Engineer: What are the two sequences?

Analyst: The target is a Streptomyces HicA family toxin from a type II toxin-antitoxin system: MKRRDLMKRLKQIAAEKEVDFTGPEGSGRGRHETYKIGAVKVHVPRHSEIAEGTAESIIRTAVSTPSSRAKKGRTE

The starting binder is a nanobody, numbered sequentially rather than by an antibody scheme: QVQLQESGGGLVQPGGSLRLSCAASGFTFNDYYMYWVRQAPEKGLEWVSTIYDDDDDIYYKDSVKGRFTVSRDNAKNTLYLQMNSLKPEDAAQYYCAKGNKYTFGFGRSFDSRGQGTQVTVSS

In silico complex, binder last:
Amino acid sequence: MKRRDLMKRLKQIAAEKEVDFTGPEGSGRGRHETYKIGAVKVHVPRHSEIAEGTAESIIRTAVSTPSSRAKKGRTE
Amino acid sequence: QVQLQESGGGLVQPGGSLRLSCAASGFTFNDYYMYWVRQAPEKGLEWVSTIYDDDDDIYYKDSVKGRFTVSRDNAKNTLYLQMNSLKPEDAAQYYCAKGNKYTFGFGRSFDSRGQGTQVTVSS
């Protein structure tokens, strides 16, 4: 999976959940960049091509992020 | 100072079309993700669409995908939303919003939004 396509998928997930997508965080010395989807961190490899299993694990983590709409029963 | 002004709302029948516009000023329009959000009476604010680049960085809420088209004219500092096949559930006050410079995606932390334009869908 192209890293660019994974990043677009993560942004779509964040937008649907109505949470922010922020980052990268830290110095950038590692082999991964850290992003946040709401309060949940994901660690994305720097390589332009990402192994399918790694991409699926990152997407699964992103999908598990609580939606801002799923917060407690706010009226209306 | 940042100003956003929506226009183009109105009353249409189900299946109708409207084109919304948002005139932007007071910031470097090209540098920011722009958003369409909406609010129905007694409902929370709902994300509709996000755009940075007409070619590649466009995002839609799943329920409007294929019916709505967001676009921007960076030379005119104007954001658009073409709404086709309108449904009663699309009726809302529609707002254009400017994101934070370093934030990507929808959060409730917009820098600014306009006063909105009303879209009403009725038979």

Engineer: Where does it sit?

Analyst: Its CDR2 and nearby framework meet a target helix carrying Lys8, Lys11, Gln12, Ala15 and Glu16, while CDR3 follows the target loop from Glu18 to Phe21. Every structure and outcome here is computed, and none is measured.

Engineer: Take the nanobody with isoleucine in place of Phe29 in CDR1 and lysine in place of Asp54 in CDR2. Neither original residue holds a target contact.

Analyst: Predicted binding is about the same, probably because neither replacement engages the target. The starting design remains the incumbent, the best so far, on which each mutant is built.

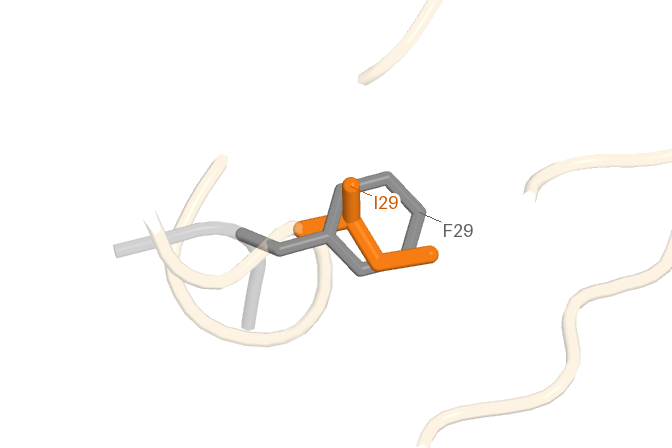
Isoleucine in place of Phe29, with old side chains gray, new ones orange and target residues blue when near enough to draw, as none is here. These views use one predicted model apiece and draw its polar contacts as dashes; the text goes by what most predictions agree on, which may be fewer bonds.

Engineer: In CDR3, Phe104 rests against the target's Lys11 and Phe21 and pairs backbones with the latter, while Gly105 grazes its Val19 and Asp20. What about aspartate in place of Phe104 and valine in place of Gly105?

Analyst: That comes out far behind in the prediction, with no reliable pose. Aspartate may forfeit nonpolar packing, and valine may crowd the loop.

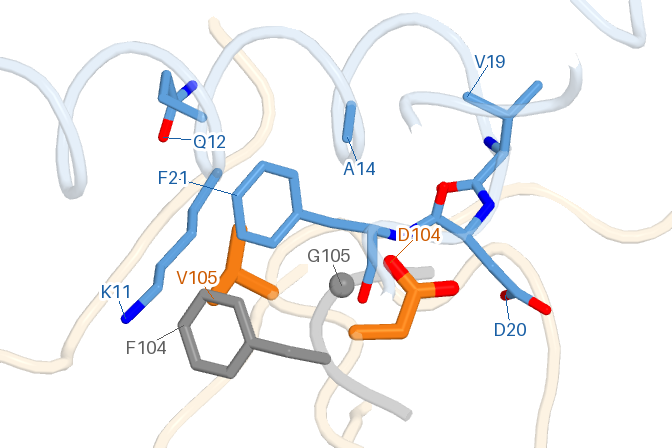
Asp104 and Val105 near the target's Lys11, Asp20 and Phe21.

Engineer: And arginine in place of Phe104, with glycine in place of Arg108, which has no steady contact?

Analyst: It ties in silico and is set aside. Arg104 keeps the backbone pairing but loses the packing. New contacts may compensate, including Gly108's backbone hydrogen bonds to the target's Glu18 and Asp20.

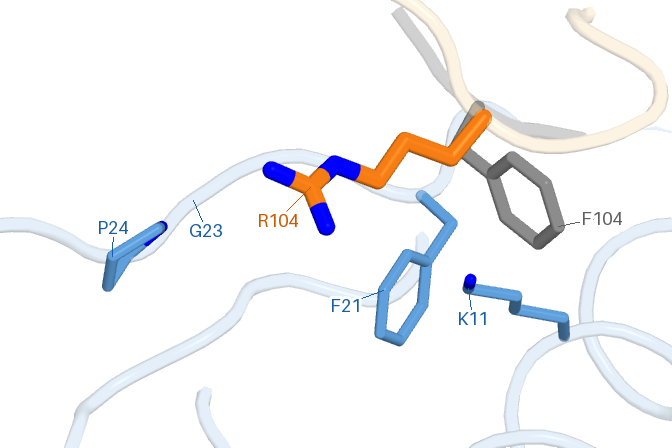
Arg104 near the target's Lys11 and Phe21.

Engineer: The binder's Asp56 makes a salt bridge and a backbone hydrogen bond with the target's Lys8, and Ser109 brushes target Asp20. How does glutamate in place of Asp56 fare with glycine in place of Ser109?

Analyst: It is a better predicted binder and becomes the incumbent. Glu56 keeps only the hydrogen bond, but the binder's Tyr59 gains packing against target Lys8, and its Phe106 gains a backbone hydrogen bond to target Asp20. Glycine may let CDR3 settle, though neither substitution is isolated.

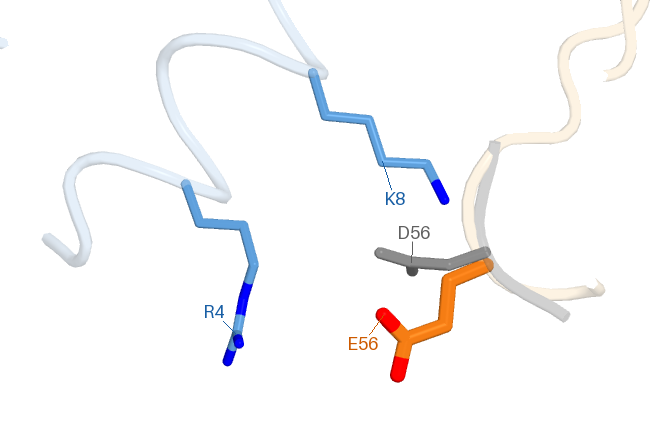
Glu56 near the target's Arg4 and Lys8.

Engineer: Now take proline in place of Glu56, threonine in place of Tyr102, arginine in place of Phe104 and lysine in place of Gly109. Only Tyr102 lacks a contact, and Phe104 now also meets target Ala15.

Analyst: This mutant underperforms in silico, and its placement is uncertain. Arg104 was tolerated beside Gly108, so the different context, or proline's constraint on CDR2, may matter.

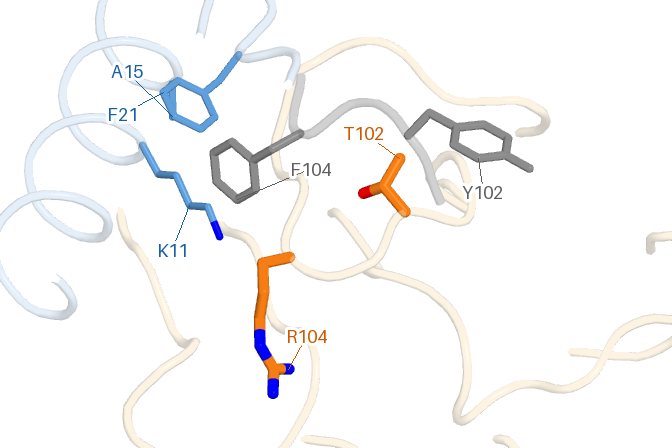
Arg104 and Thr102, with the target's Lys11, Ala15 and Phe21.

Engineer: CDR2's Tyr59 lies across the target's Lys8, Lys11 and Gln12, and the binder's Arg108 skims target Asp20. What of arginine in place of Tyr59 and lysine in place of Arg108?

Analyst: Predicted binding is far poorer, with no dependable pose. A ring can lie along the hydrocarbon stems of lysines, whereas arginine probably brings unwelcome positive charge.

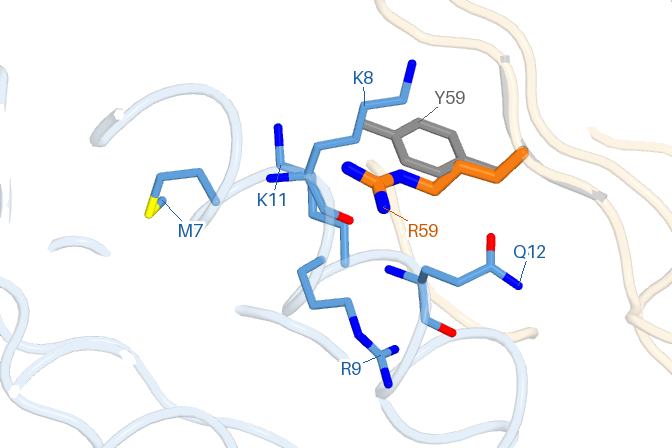
Arg59 near the target's Lys8, Lys11 and Gln12.

Engineer: How about tyrosine in place of both Phe106 and Arg108? Both touch the target's Asp20, and Phe106 also leans on its Glu18.

Analyst: The pair comes out behind in the prediction. No clear pose emerges, so crowding of the target loop is only a guess.

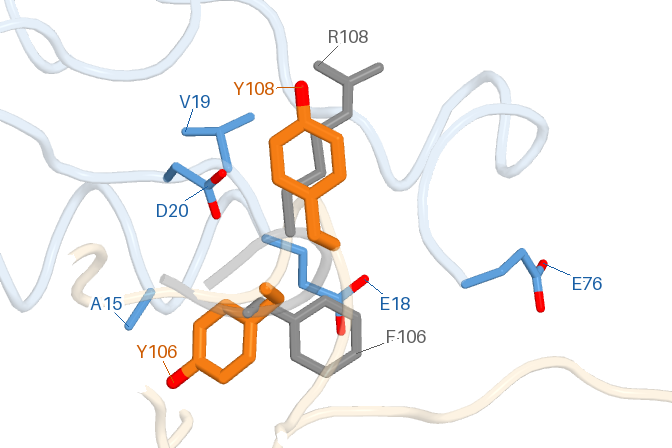
Tyr106 and Tyr108 near the target's Glu18 and Asp20.

Engineer: Consider leucine in place of Tyr33, valine in place of Thr103, leucine in place of Gly105 and proline in place of Phe106. CDR1's Tyr33 hydrogen-bonds to target Lys11, and the others line the target loop around Asp20.

Analyst: It underperforms badly in silico and cannot be placed reliably. Leucine lacks Tyr33's hydroxyl, and the other substitutions may distort CDR3.

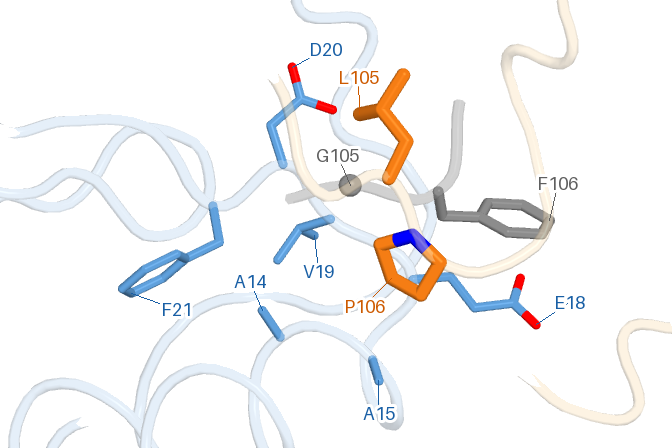
Pro106 and Leu105 near the target's Glu18, Val19 and Asp20.

Engineer: What about glycine in place of Glu56, serine in place of Thr103, tyrosine in place of Phe106 and lysine in place of Arg108? Glu56 bonds to target Lys8, and the rest touch target Asp20.

Analyst: That is a poorer predicted binder. Gly56 and Ser103 make only glancing contacts. Tyr106 still meets target Glu18 but loses the backbone hydrogen bond to target Asp20, while Lys108 gains one. The losses plausibly outweigh that gain.

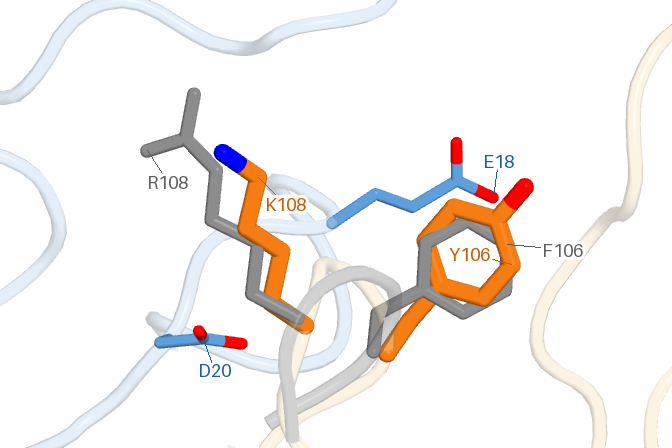
Tyr106 and Lys108 near the target's Glu18 and Asp20.

Engineer: Suppose aspartate returns in place of Glu56, by target Lys8, with glutamate in place of Gly109, by target Asp20.

Analyst: The prediction puts it behind, although Asp56 forms salt bridges with the target's Arg4 and Lys8. Glu109 holds no contact, and Phe106 loses its bond to target Asp20, perhaps because the two acids repel.

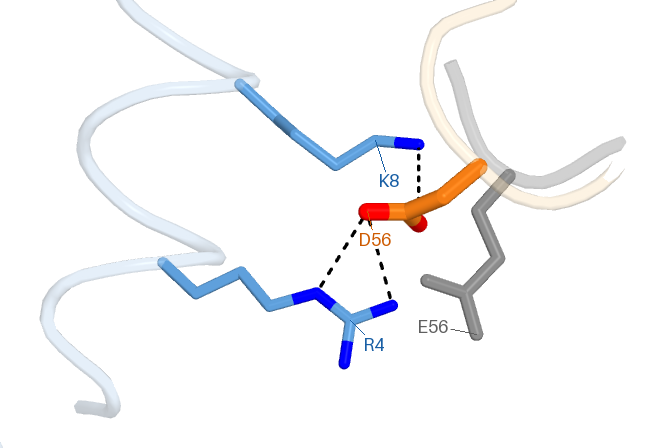
Asp56 near the target's Arg4 and Lys8.

Engineer: And tyrosine in place of Phe104 with glycine in place of Phe106? Between them, those rings cover the target's Lys11, Ala15, Glu18 and Phe21.

Analyst: It falls far behind in silico, without a trustworthy pose. The hydroxyl may suit the nonpolar patch poorly, while glycine removes a packing side chain.

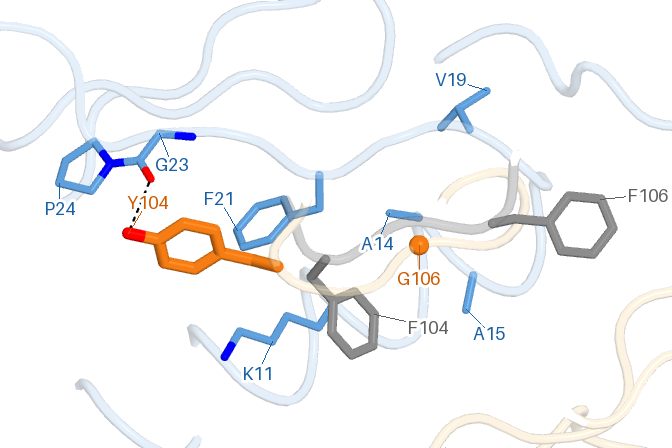
Tyr104 and Gly106, with the target's Lys11, Ala15 and Phe21.

Engineer: At those same contacts, what about tryptophan in place of Phe104 and tyrosine in place of Phe106?

Analyst: This is a far poorer predicted binder, also with no settled pose. Aromatic character alone seems insufficient, and the larger side chains may not fit.

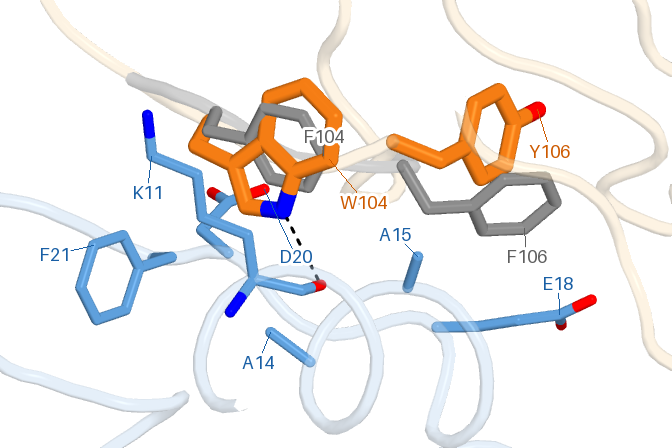
Trp104 and Tyr106 near the target's Lys11, Glu18 and Phe21.

Engineer: Take asparagine in place of Tyr59, serine in place of Phe104, alanine in place of Gly105 and arginine in place of Gly109. The rings press on the target helix, and the glycines graze its loop.

Analyst: The incumbent comes out far ahead in the prediction. The mutant has no convincing pose, plausibly because small polar residues cannot replace two rings around target Lys11.

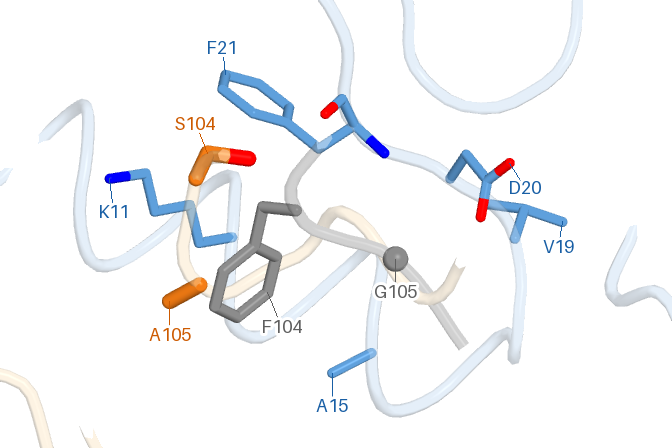
Ser104 and Ala105 near the target's Lys11, Asp20 and Phe21.

Engineer: What follows from glutamate in place of Asp57, a CDR2 residue without steady contact, and serine in place of Thr103, which sits against target Asp20?

Analyst: That outperforms the incumbent in silico and replaces it. Glu57 forms a salt bridge with target Lys11, probably through its extra reach. Ser103 lightly touches the target's Asp20, Phe21 and Thr22, and the binder's Arg108 gains a backbone hydrogen bond to that aspartate. Either substitution could contribute.

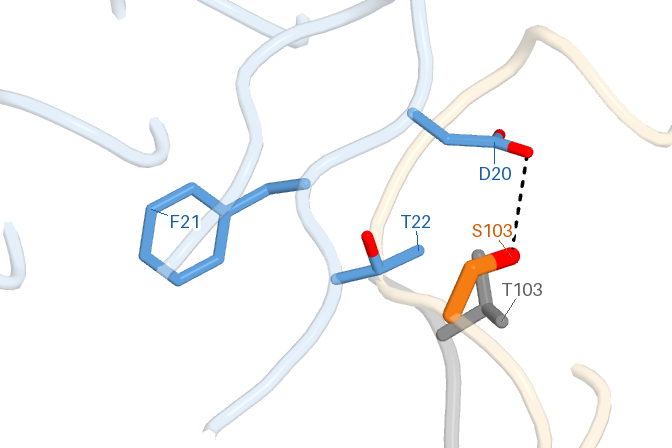
Ser103 near the target's Asp20, Phe21 and Thr22.

Engineer: And serine in place of Phe29 with alanine in place of Asp53? Neither position engages the target.

Analyst: The prediction is about level, so the incumbent stays. The replacements make no steady contact either, which likely explains it, though Arg108 loses some packing against target Asp20.

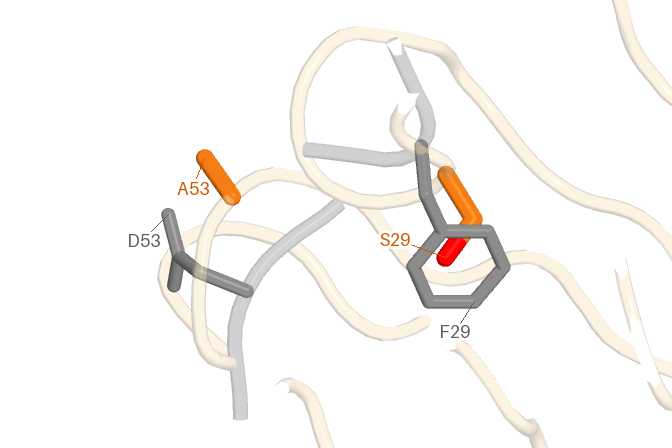
Ser29 and Ala53, with no target residue near enough to draw.

Engineer: What about leucine in place of both Tyr59, on the target helix, and Phe106, against target Glu18?

Analyst: It is a much poorer predicted binder, with an unresolved pose. Branched leucine may be no substitute for a flat ring at one or both positions.

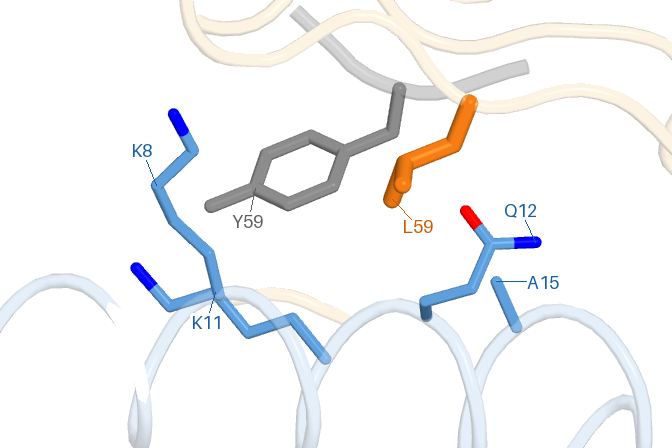
Leu59 near the target's Lys8, Lys11 and Gln12.

Engineer: Suppose threonine returns in place of Ser103, which skims the target loop, with aspartate in place of Gly109, now without steady contact.

Analyst: It underperforms in silico. Thr103 packs against the target's Asp20 and Thr22, but Asp109 finds no partner, and Arg108 loses its hold on target Asp20. As with Glu109, an acid here may unsettle neighboring contacts.

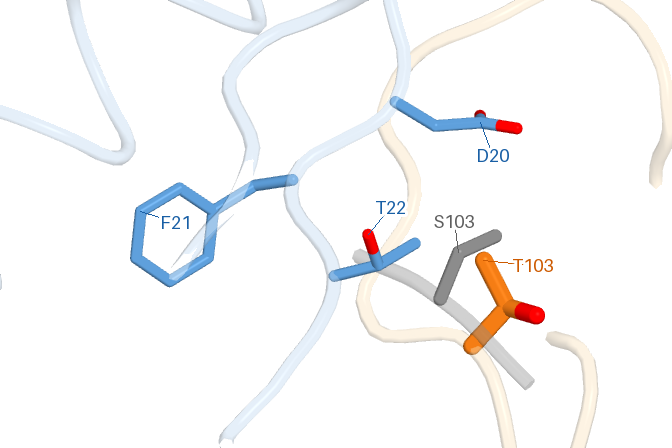
Thr103 near the target's Asp20, Phe21 and Thr22.

Engineer: Consider serine in place of Phe29, alanine in place of Asp53, lysine in place of Asp54 and methionine in place of Phe106. Only Phe106 has a steady contact, with target Glu18.

Analyst: This comes out ahead in the prediction, and all four are kept. Met106 retains that packing and adds a backbone hydrogen bond to target Asp20. Its flexibility is a plausible reason, since the other three appeared in neutral mutants, but it is never isolated.

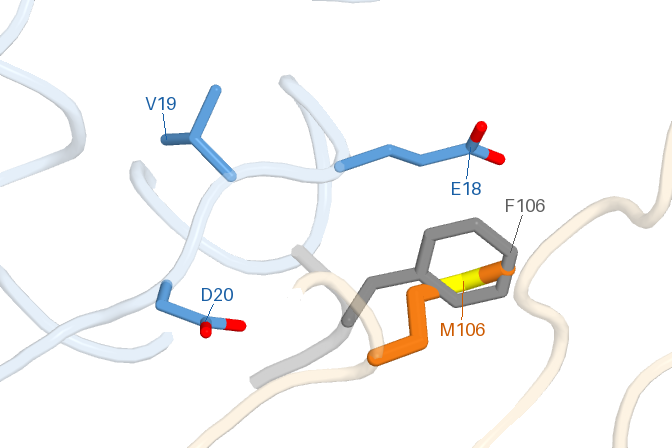
Met106 near the target's Glu18, Val19 and Asp20.

Engineer: And arginine in place of both Tyr33, which hydrogen-bonds to target Lys11, and Gly105, which brushes target Asp20?

Analyst: Predicted binding is far poorer, and no reliable pose remains. Arg33 may repel that lysine, and Arg105 may lack room.

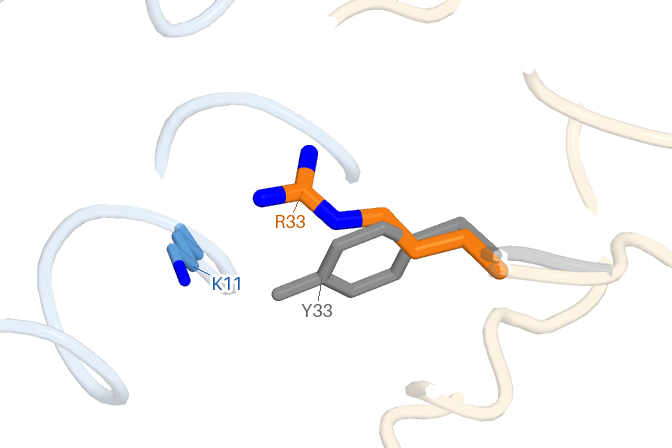
Arg33 near the target's Lys11.

Engineer: Which design is best overall?

Analyst: The incumbent, carrying Ser29, Ala53, Lys54, Glu56, Glu57, Ser103, Met106 and Gly109. It is a far better predicted binder than the start, with a moderately confident interface. Its sequence is: QVQLQESGGGLVQPGGSLRLSCAASGFTSNDYYMYWVRQAPEKGLEWVSTIYAKDEEIYYKDSVKGRFTVSRDNAKNTLYLQMNSLKPEDAAQYYCAKGNKYSFGMGRGFDSRGQGTQVTVSS

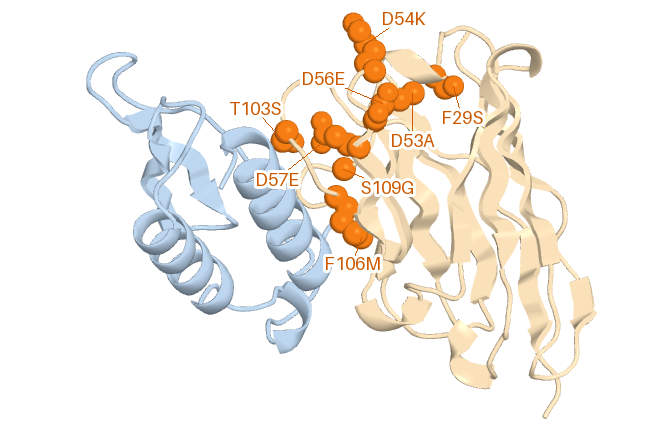
The final complex, with the target pale blue, the binder pale orange and side chains that differ from the start as orange spheres.

Engineer: What does this target want from a binder?

Analyst: The predictions favor surrounding the target's Lys11 with the rings of Tyr59 and Phe104, a hydrogen bond from Tyr33 and the long acidic side chain of Glu57. The binder's framework residues Trp47, Tyr60, Lys61 and Asp62 also meet the helix, though no mutant probes them.

Along the target's Glu18 to Phe21, they favor backbone hydrogen bonds from a CDR3 with methionine at 106, serine at 103 and glycine at 105 and 109. They disfavor acids at 109, bulk at 105, tyrosine at 106 and replacing Tyr33 or Tyr59. Phe104 looks best retained, with arginine tolerated in only one pairing. Because the substitutions come in groups, each of these preferences remains an inference.